Biochemist: The target is a bacterial DUF86 domain-containing protein: MGRFMSVQFSEDIILAKAAAVRKCVRVIRKLWFENDPVVPDWVRLDVTVLNLQRAVEACVDLANHLIATNSWGLAGSAIESIGMLVDNQLIPPSEIPVYRGMIGFRNIAVHNYRDVDQAIVTGIVHDHLGDLERFAALVLEATVNRG

The starting design is an 80-residue minibinder: MIEEVIKKLKKVEFEMQHLMWMIGKASKDPEKVKKLEKKLKEKVKLMKEYIEYLIKNGVNVEEYKKALEEAEKFLKDLEN

Folding the sequences together gives this model.
């Protein structure tokens, strides 16, 4: 007994948003781990926060696009949206805590660029960039492979 | 004074959201989750105090109340 093809989606939207996540993460990694370009610390911090905001928002856009186009329900929160992706087998259940935390982060960065704690940003760069990439990869793989 | 509290509230909200991301990442390390959860509870309490102050002074706090509710639900889910 096979399930019907997994999801409905706009391929152009999925590809564009996944590419946006990867591009934002690449910018951050070049700044922090490749010294490309070499900039003052405050520039690196500002560009990093901007790209984190863009990447998280692209992940939110991916989730919302899939939920809406597949009529999986009404997500009243970022937490609910991740649950819907898991219920529909796009995201492994063991990864729910990571992505709920990640998606919730989207609401804040806009107002806090200049007041952002550098230690927090550093922690995100070292520990959380892979979460963004994996989320986008999981969504892309699931939607592309549906055939 | 009001402006100062708003700045503090924004900083606490940022810390709170980051703590939730860190807890998610540390989910397979119960000792680290417990330490981070304690910090998150402290930030939630502080955020409540700032929101209460701002409400008393006629400031719109709806976005912050929504963020606080999400954090409280997150904590509730951790306890279960």
């Amino acid at each position: 007994m096979g399930r019907f093809m997994s999801v409905q989606f706009s391929e152009d939207i999925i590809l564009a948003k996944a590419a946006a996540v990867r591009k934002c993460v690449r910018v951050i990694r070049k700044l922090w781990f490749e010294n490309d370009p070499v900039v003052p610390d405050w520039v690196r911090l500002d560009v990093t926060v901007l790209n984190l905001q863009r990447a998280v928002e692209a992940c939110v856009d991916l989730a919302n696009h899939l939920i809406a186009t597949n009529s999986w329900g009404l997500a009243g929160s970022a937490i609910e949206s991740i649950g819907m992706l898991v219920d529909n087998q796009l995201i492994p259940p063991s990864e729910i805590p990571v992505y709920r935390g990640m998606i919730g982060f989207r609401n804040i960065a806009v107002h806090n660029y200049r007041d952002v704690d550098q230690a927090i940003v550093t922690g995100i760069v070292h520990d959380h960039l892979g979460d963004l990439e994996r989320f986008a990869a999981l969504v892309l793989e699931a939607t592309v492979n549906r055939g | 004074m009001i402006e100062e509290v708003i700045k503090k509230l924004k900083k606490v909200e940022f810390e709170m959201q980051h703590l939730m991301w860190m807890i998610g990442k540390a989910s397979k390390d119960p000792e680290k989750v417990k330490k981070l959860e304690k910090k998150l509870k402290e930030k939630v309490k502080l955020m409540k105090e700032y929101i209460e102050y701002l409400i008393k002074n006629g400031v719109n706090v709806e976005e912050y109340k929504k963020a606080l509710e999400e954090a409280e639900k997150f904590l509730k889910d951790l306890e279960n």

Which site are we considering?

Structural biologist: A mostly helical part of the target, with hydrophobic F105, I108, I120 and I124, glycines G101 and G104, and acidic D117, D127 and D131. Every structure and binding outcome we discuss is computed rather than measured. The starting design, our first reference, has no reliably predicted placement on the target.

Biochemist: What does Q17M/W21S, in the binder's first helix, do in the opening round?

Structural biologist: Predicted binding is reduced. An amide becomes hydrophobic and a large aromatic becomes small and polar, but neither design docks convincingly, so contacts offer no explanation.

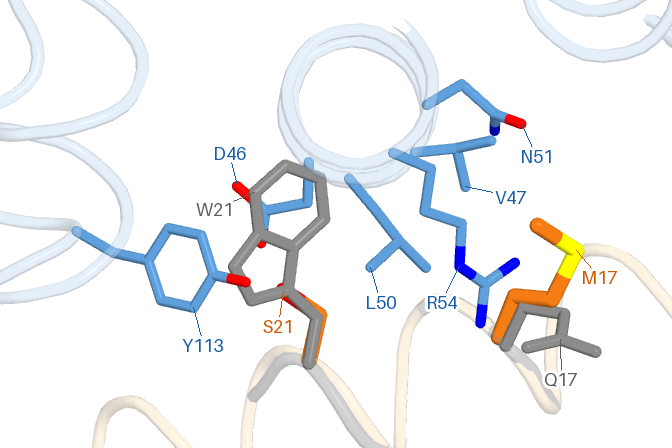
Q17M/W21S with the old binder laid onto the new pose, showing old side chains in gray, new ones in orange, and target residues including L50, R54 and Y113 in blue. Dashes in these pictures mark polar contacts in a single prediction; the text counts only contacts that most of the models share.

Biochemist: And G24S/E70L, in helices one and three?

Structural biologist: The modelled interaction gets weaker. The pair adds a hydroxyl and removes a negative charge, with the binder's placement still uncertain.

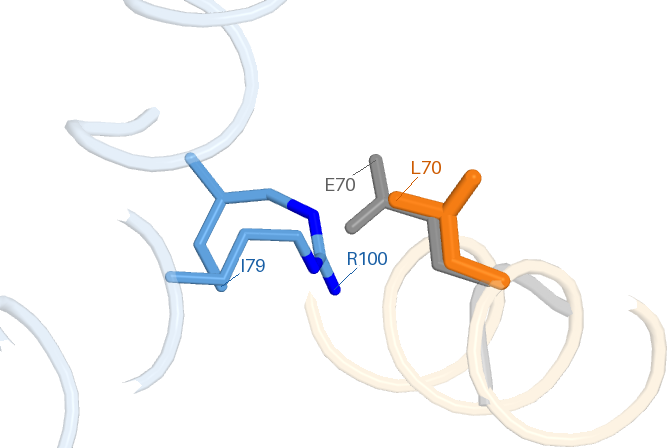
E70L with target I79 and R100, the old binder laid onto the new pose.

Biochemist: What about K25I/D77E, in the same two helices?

Structural biologist: The predicted effect is negative. Lysine gives way to a branched hydrocarbon and an acid grows longer, but their effects cannot be separated.

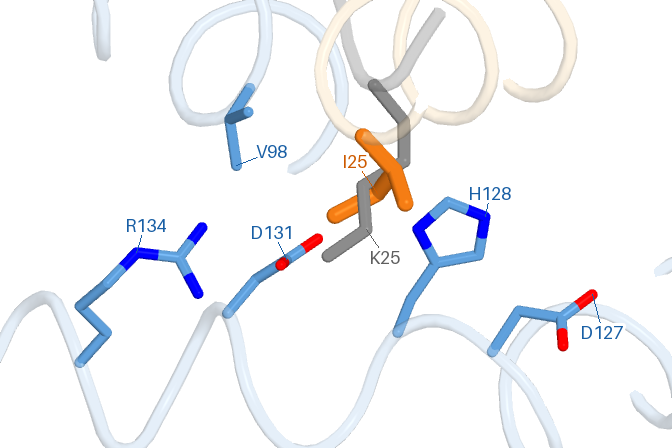
K25I with target D127, H128 and D131.

Biochemist: How does W21Y fare?

Structural biologist: It is predicted to be deleterious. Tyrosine keeps an aromatic ring, so aromatic character alone apparently cannot replace tryptophan, though there is no trustworthy pose to show why.

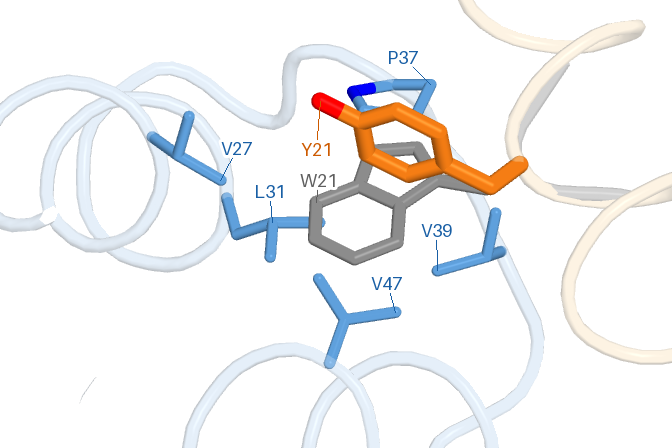
W21Y with target L31, P37 and V39, the old binder laid onto the new pose.

Biochemist: What comes of K25L/K66R, in helices one and three?

Structural biologist: Predicted binding is weaker. The binder loses a positive charge at 25 and keeps one at 66, and the docking remains unresolved.

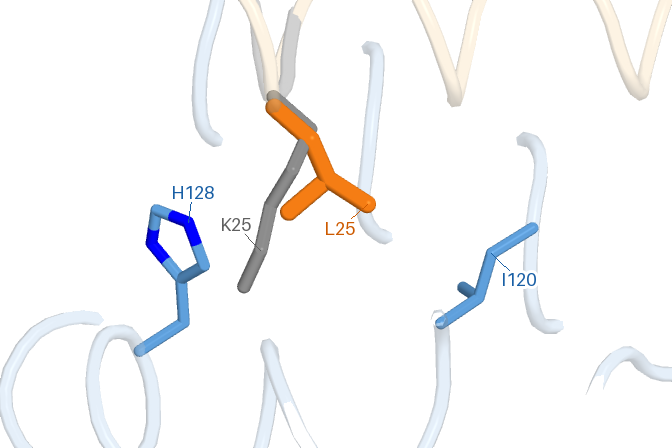
K25L with target I120 and H128, the old binder laid onto the new pose.

Biochemist: And F14I/H18L, a turn apart on helix one?

Structural biologist: Predicted binding is essentially unchanged, although a defined pose appears. Binder I14 rests against target I108, Y113 and V116, while binder L18 meets target F105, I120 and I124. These hydrophobic matches bring no overall gain, so the starting design remains the reference.

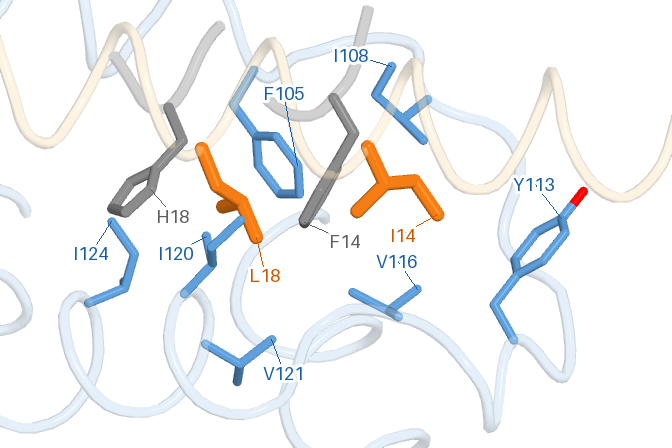
F14I/H18L with target F105, I108, V116 and I120.

Biochemist: What does H18V do by itself?

Structural biologist: It weakens the modelled interaction. Valine is short and generally a poor helix former, which might matter, but there are no dependable contacts to interpret.

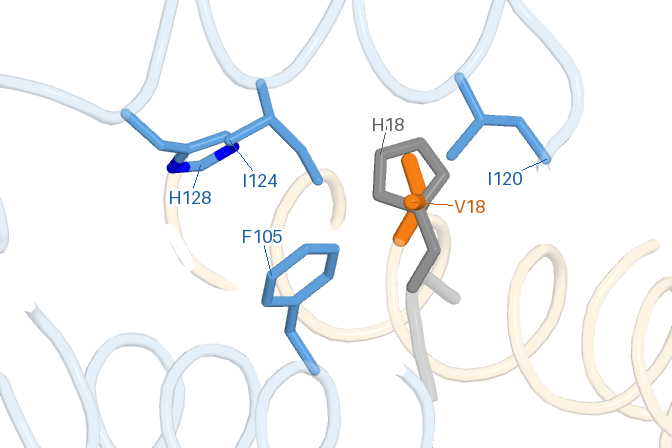
H18V with target F105, I120 and I124.

Biochemist: How about K66E, reversing a charge on helix three?

Structural biologist: Predicted binding is reduced. The binder has no settled position, so I cannot attribute this to any particular repulsion.

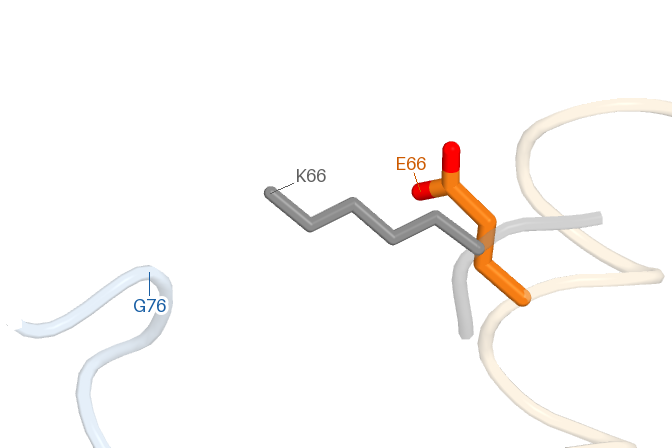
K66E with target G76.

Biochemist: And W21H?

Structural biologist: The predicted effect is negative. Serine, tyrosine and histidine are all smaller than tryptophan, suggesting that its broad ring matters, although none of these variants docks clearly.

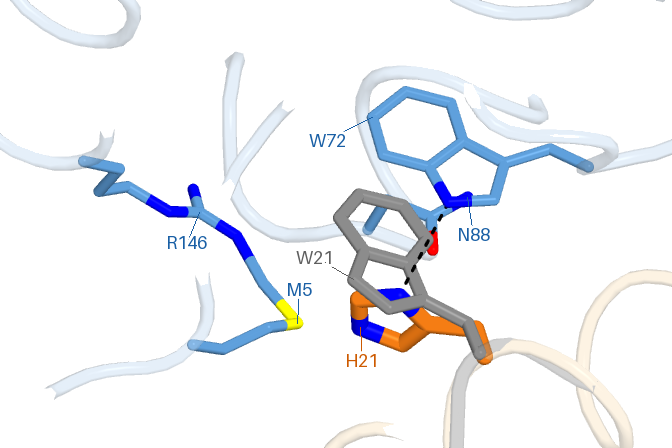
W21H with target M5, W72 and N88, the old binder laid onto the new pose.

Biochemist: What happens with K25E/D77L?

Structural biologist: The modelled interaction gets weaker. One charge is reversed and another removed, and without a credible pose the cause stays open.

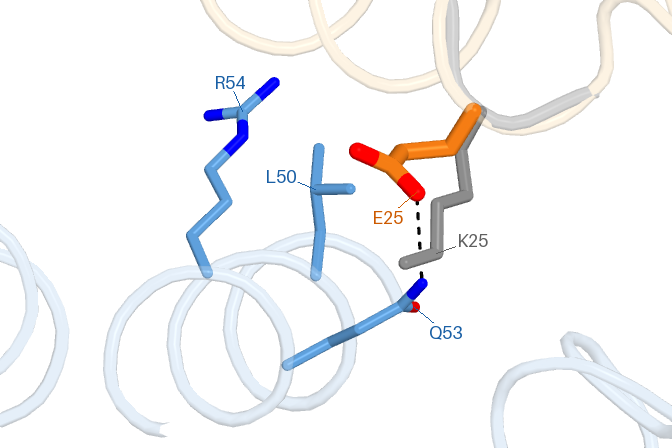
K25E with target L50, Q53 and R54, the old binder laid onto the new pose.

Biochemist: What about E15L, on helix one?

Structural biologist: It is predicted to be neutral. The binder now has a defined placement, with its new leucine against target A137, L140 and E141, outside the site I described. The mutation is not kept.

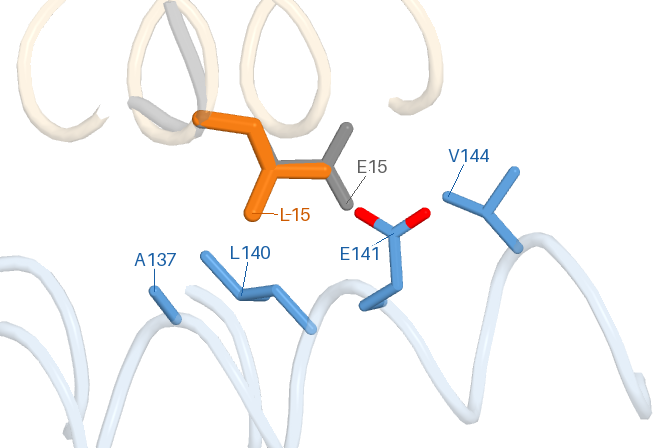
E15L with target A137, L140 and E141, the old binder laid onto the new pose.

Biochemist: And F14Q/M22Q, on that same helix?

Structural biologist: Predicted binding is improved, and this becomes the reference. Where the placement was uncertain, binder Q14 now lies against target I108 and V116 and hydrogen-bonds to the backbone of D115 and D117. Binder Q22 only grazes target H128. An amide plausibly suits this target loop because it can pair with backbone groups as phenylalanine cannot, but neither mutation is tested alone.

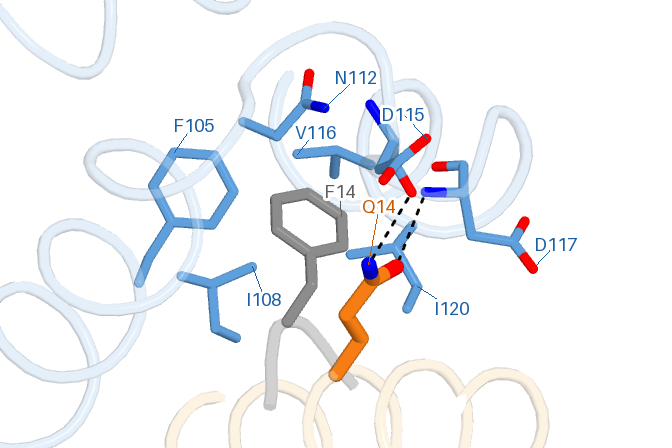
F14Q with target I108, D115, V116 and D117.

Biochemist: With both glutamines in place, what does H18R do?

Structural biologist: Predicted binding is weaker. In the reference, binder H18 sits against target I120; with arginine, the pose becomes unreliable. A long, charged side chain may fit that hydrophobic surface poorly.

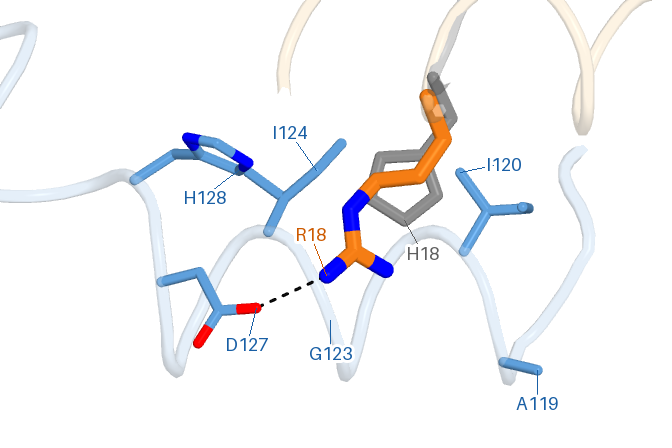
H18R with target I120, I124 and D127.

Biochemist: How does F74L, on helix three, compare?

Structural biologist: Predicted binding is about the same, and the reference keeps F74. That ring contacts target P97, whereas leucine finds no consistent partner, so this contact seems to contribute little.

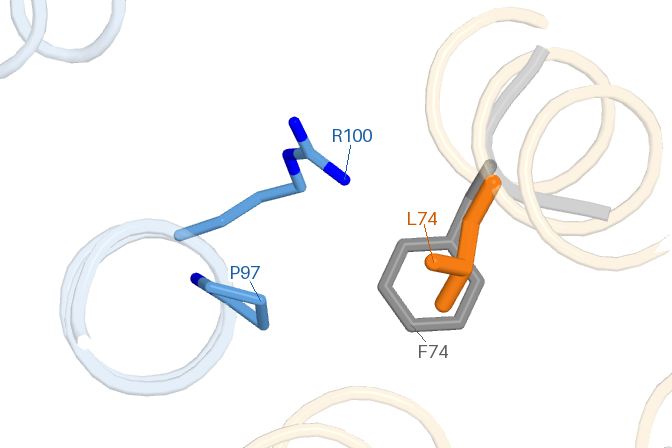
F74L with target P97 and R100.

Biochemist: What about G24F/D77W?

Structural biologist: The modelled interaction gets much weaker, and the defined pose is lost. Binder G24 lightly brushes target P97 and V98 in the reference, while binder D77 has no lasting contact. A ring at 24 could crowd the target, though the tryptophan may also contribute.

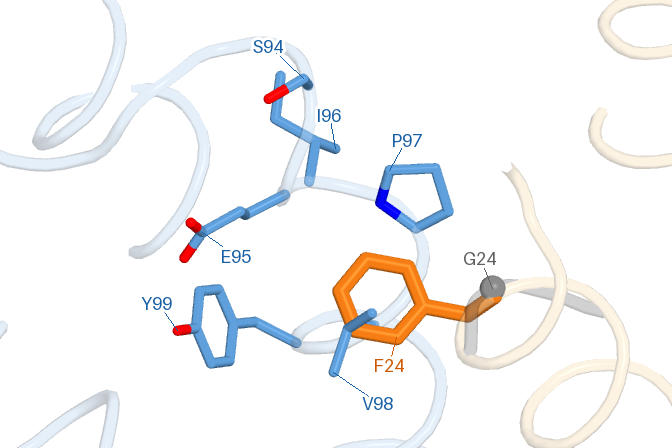
G24F with target P97, V98 and Y99, the variant laid onto the earlier design's pose.

Biochemist: And G24V alone?

Structural biologist: It is predicted to be strongly deleterious. Changing only this glycine is enough to unsettle the docking. I infer that the binder helix passes too close to target P97 and V98 to accept a bulky side chain.

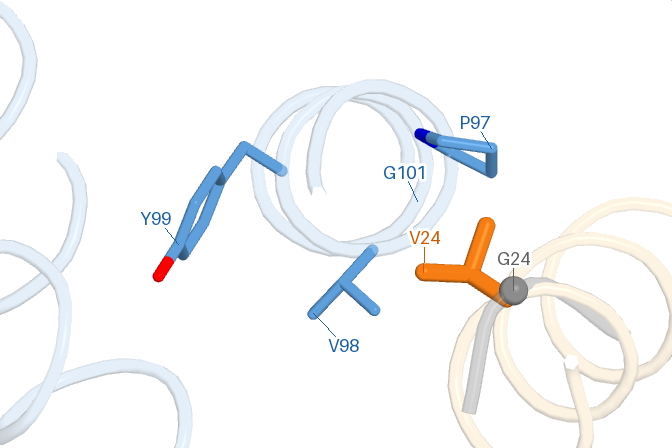
G24V with target P97, V98 and G101, the variant laid onto the earlier design's pose.

Biochemist: What comes of Q17G, in helix one?

Structural biologist: Predicted binding is much stronger, and the mutation joins the reference. Binder Q17 lies against target G104 and I108, whereas glycine just skims G101, F105 and I108. Elsewhere, binder M20 gains contact with target G104 and I108, binder W21 exchanges target V98 for L132, and binder Q14 loses target I108. Glycine usually costs helix stability, but removing the side chain probably lets the helices seat better against each other.

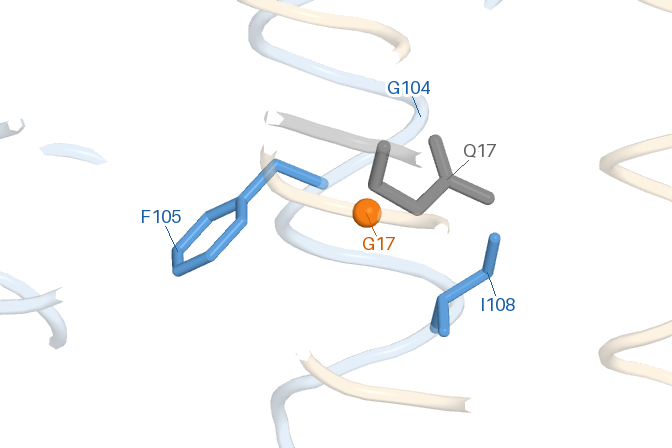
Q17G with target G104, F105 and I108.

Biochemist: How does the round with Q14K/K25Y go?

Structural biologist: Predicted binding is sharply reduced, and no clear pose survives. In the reference, binder Q14 touches target V116 and hydrogen-bonds to the backbone of D115 and D117. Binder K25 lies against target H128, forms a salt bridge with D131 and hydrogen-bonds to the D127 backbone. Lysine at 14 cannot accept a hydrogen bond and tyrosine at 25 has no positive charge, so either could be responsible.

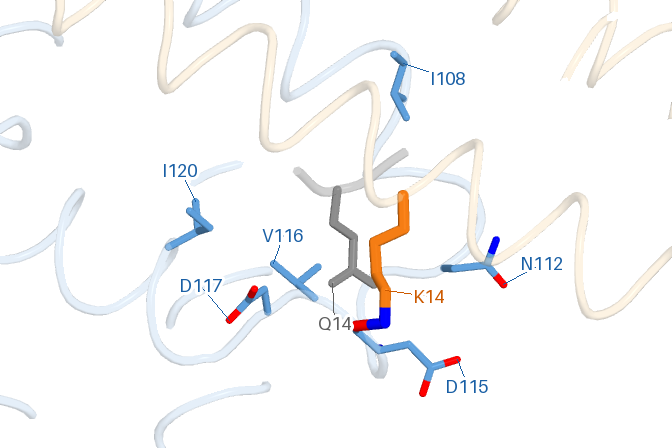
Q14K with target D115, V116 and D117.

Biochemist: And M20A, also in helix one?

Structural biologist: The predicted effect is positive, and the mutation is kept. Alanine retains methionine's contact with target G104 but gives up I108. Binder M16 and A71 now reach target I108 as binder A67 leaves it, and binder H18 gains target I124. Binder Q14 loses its hydrogen bond to target D115. A small side chain opposite the target's glycine may allow a snugger fit overall.

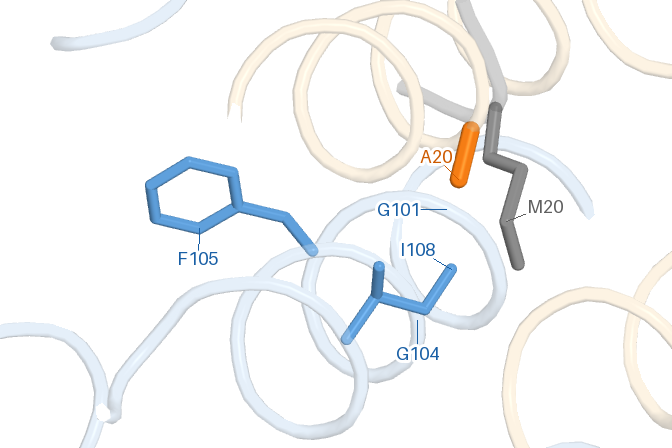
M20A with target G101, G104, F105 and I108.

Biochemist: Which design comes out best overall?

Structural biologist: The one carrying F14Q/Q17G/M20A/M22Q, with a confidently modelled interface and far stronger predicted binding than the start: MIEEVIKKLKKVEQEMGHLAWQIGKASKDPEKVKKLEKKLKEKVKLMKEYIEYLIKNGVNVEEYKKALEEAEKFLKDLEN

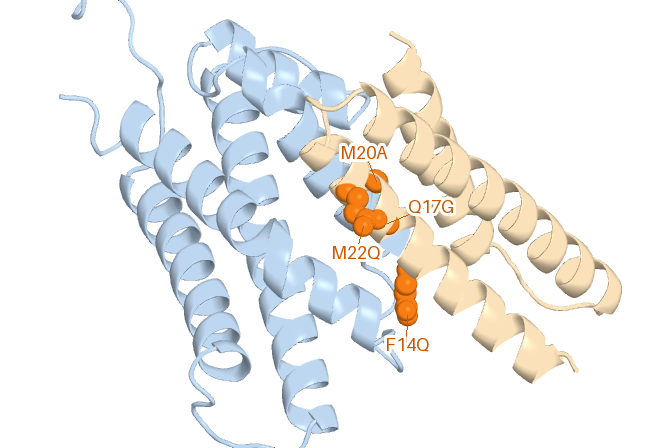
The final complex, with the target pale blue, the binder pale orange and the side chains that differ from the start as orange spheres.

Biochemist: So what does this target want from a binder?

Structural biologist: The predictions favor a first helix with small residues where it passes target P97 through I108: glycine at 17, alanine at 20 and glycine at 24. Single mutations support each choice. Beside them, a large aromatic is favored at binder 21, where tryptophan spreads across target G101, M102, F105, I124, H128 and L132 and hydrogen-bonds to D131. Binder H18 covers target I120 and I124.

Polar side chains flank this core in the model. At one end, binder Q14 hydrogen-bonds to the target D117 backbone, binder K11 forms a salt bridge with the same aspartate, and binder E13 hydrogen-bonds to target N112. At the other, binder K25 pairs with target D131. None of these is tested singly, so their importance is less certain. Helix three adds packing through binder E70 and A71 on target I108, and through binder F74 on target G101, though leucine at 74 is predicted to be neutral in an earlier reference.

The predictions argue against bulk at binder 24, restoring the longer side chains at 17 and 20, smaller rings at 21, valine or arginine at 18, and glutamate at 66. Every variant replacing K25 also has weaker predicted binding, though always alongside another mutation. Above all, they favor a close helical fit around the tryptophan, with matching polar groups at both ends.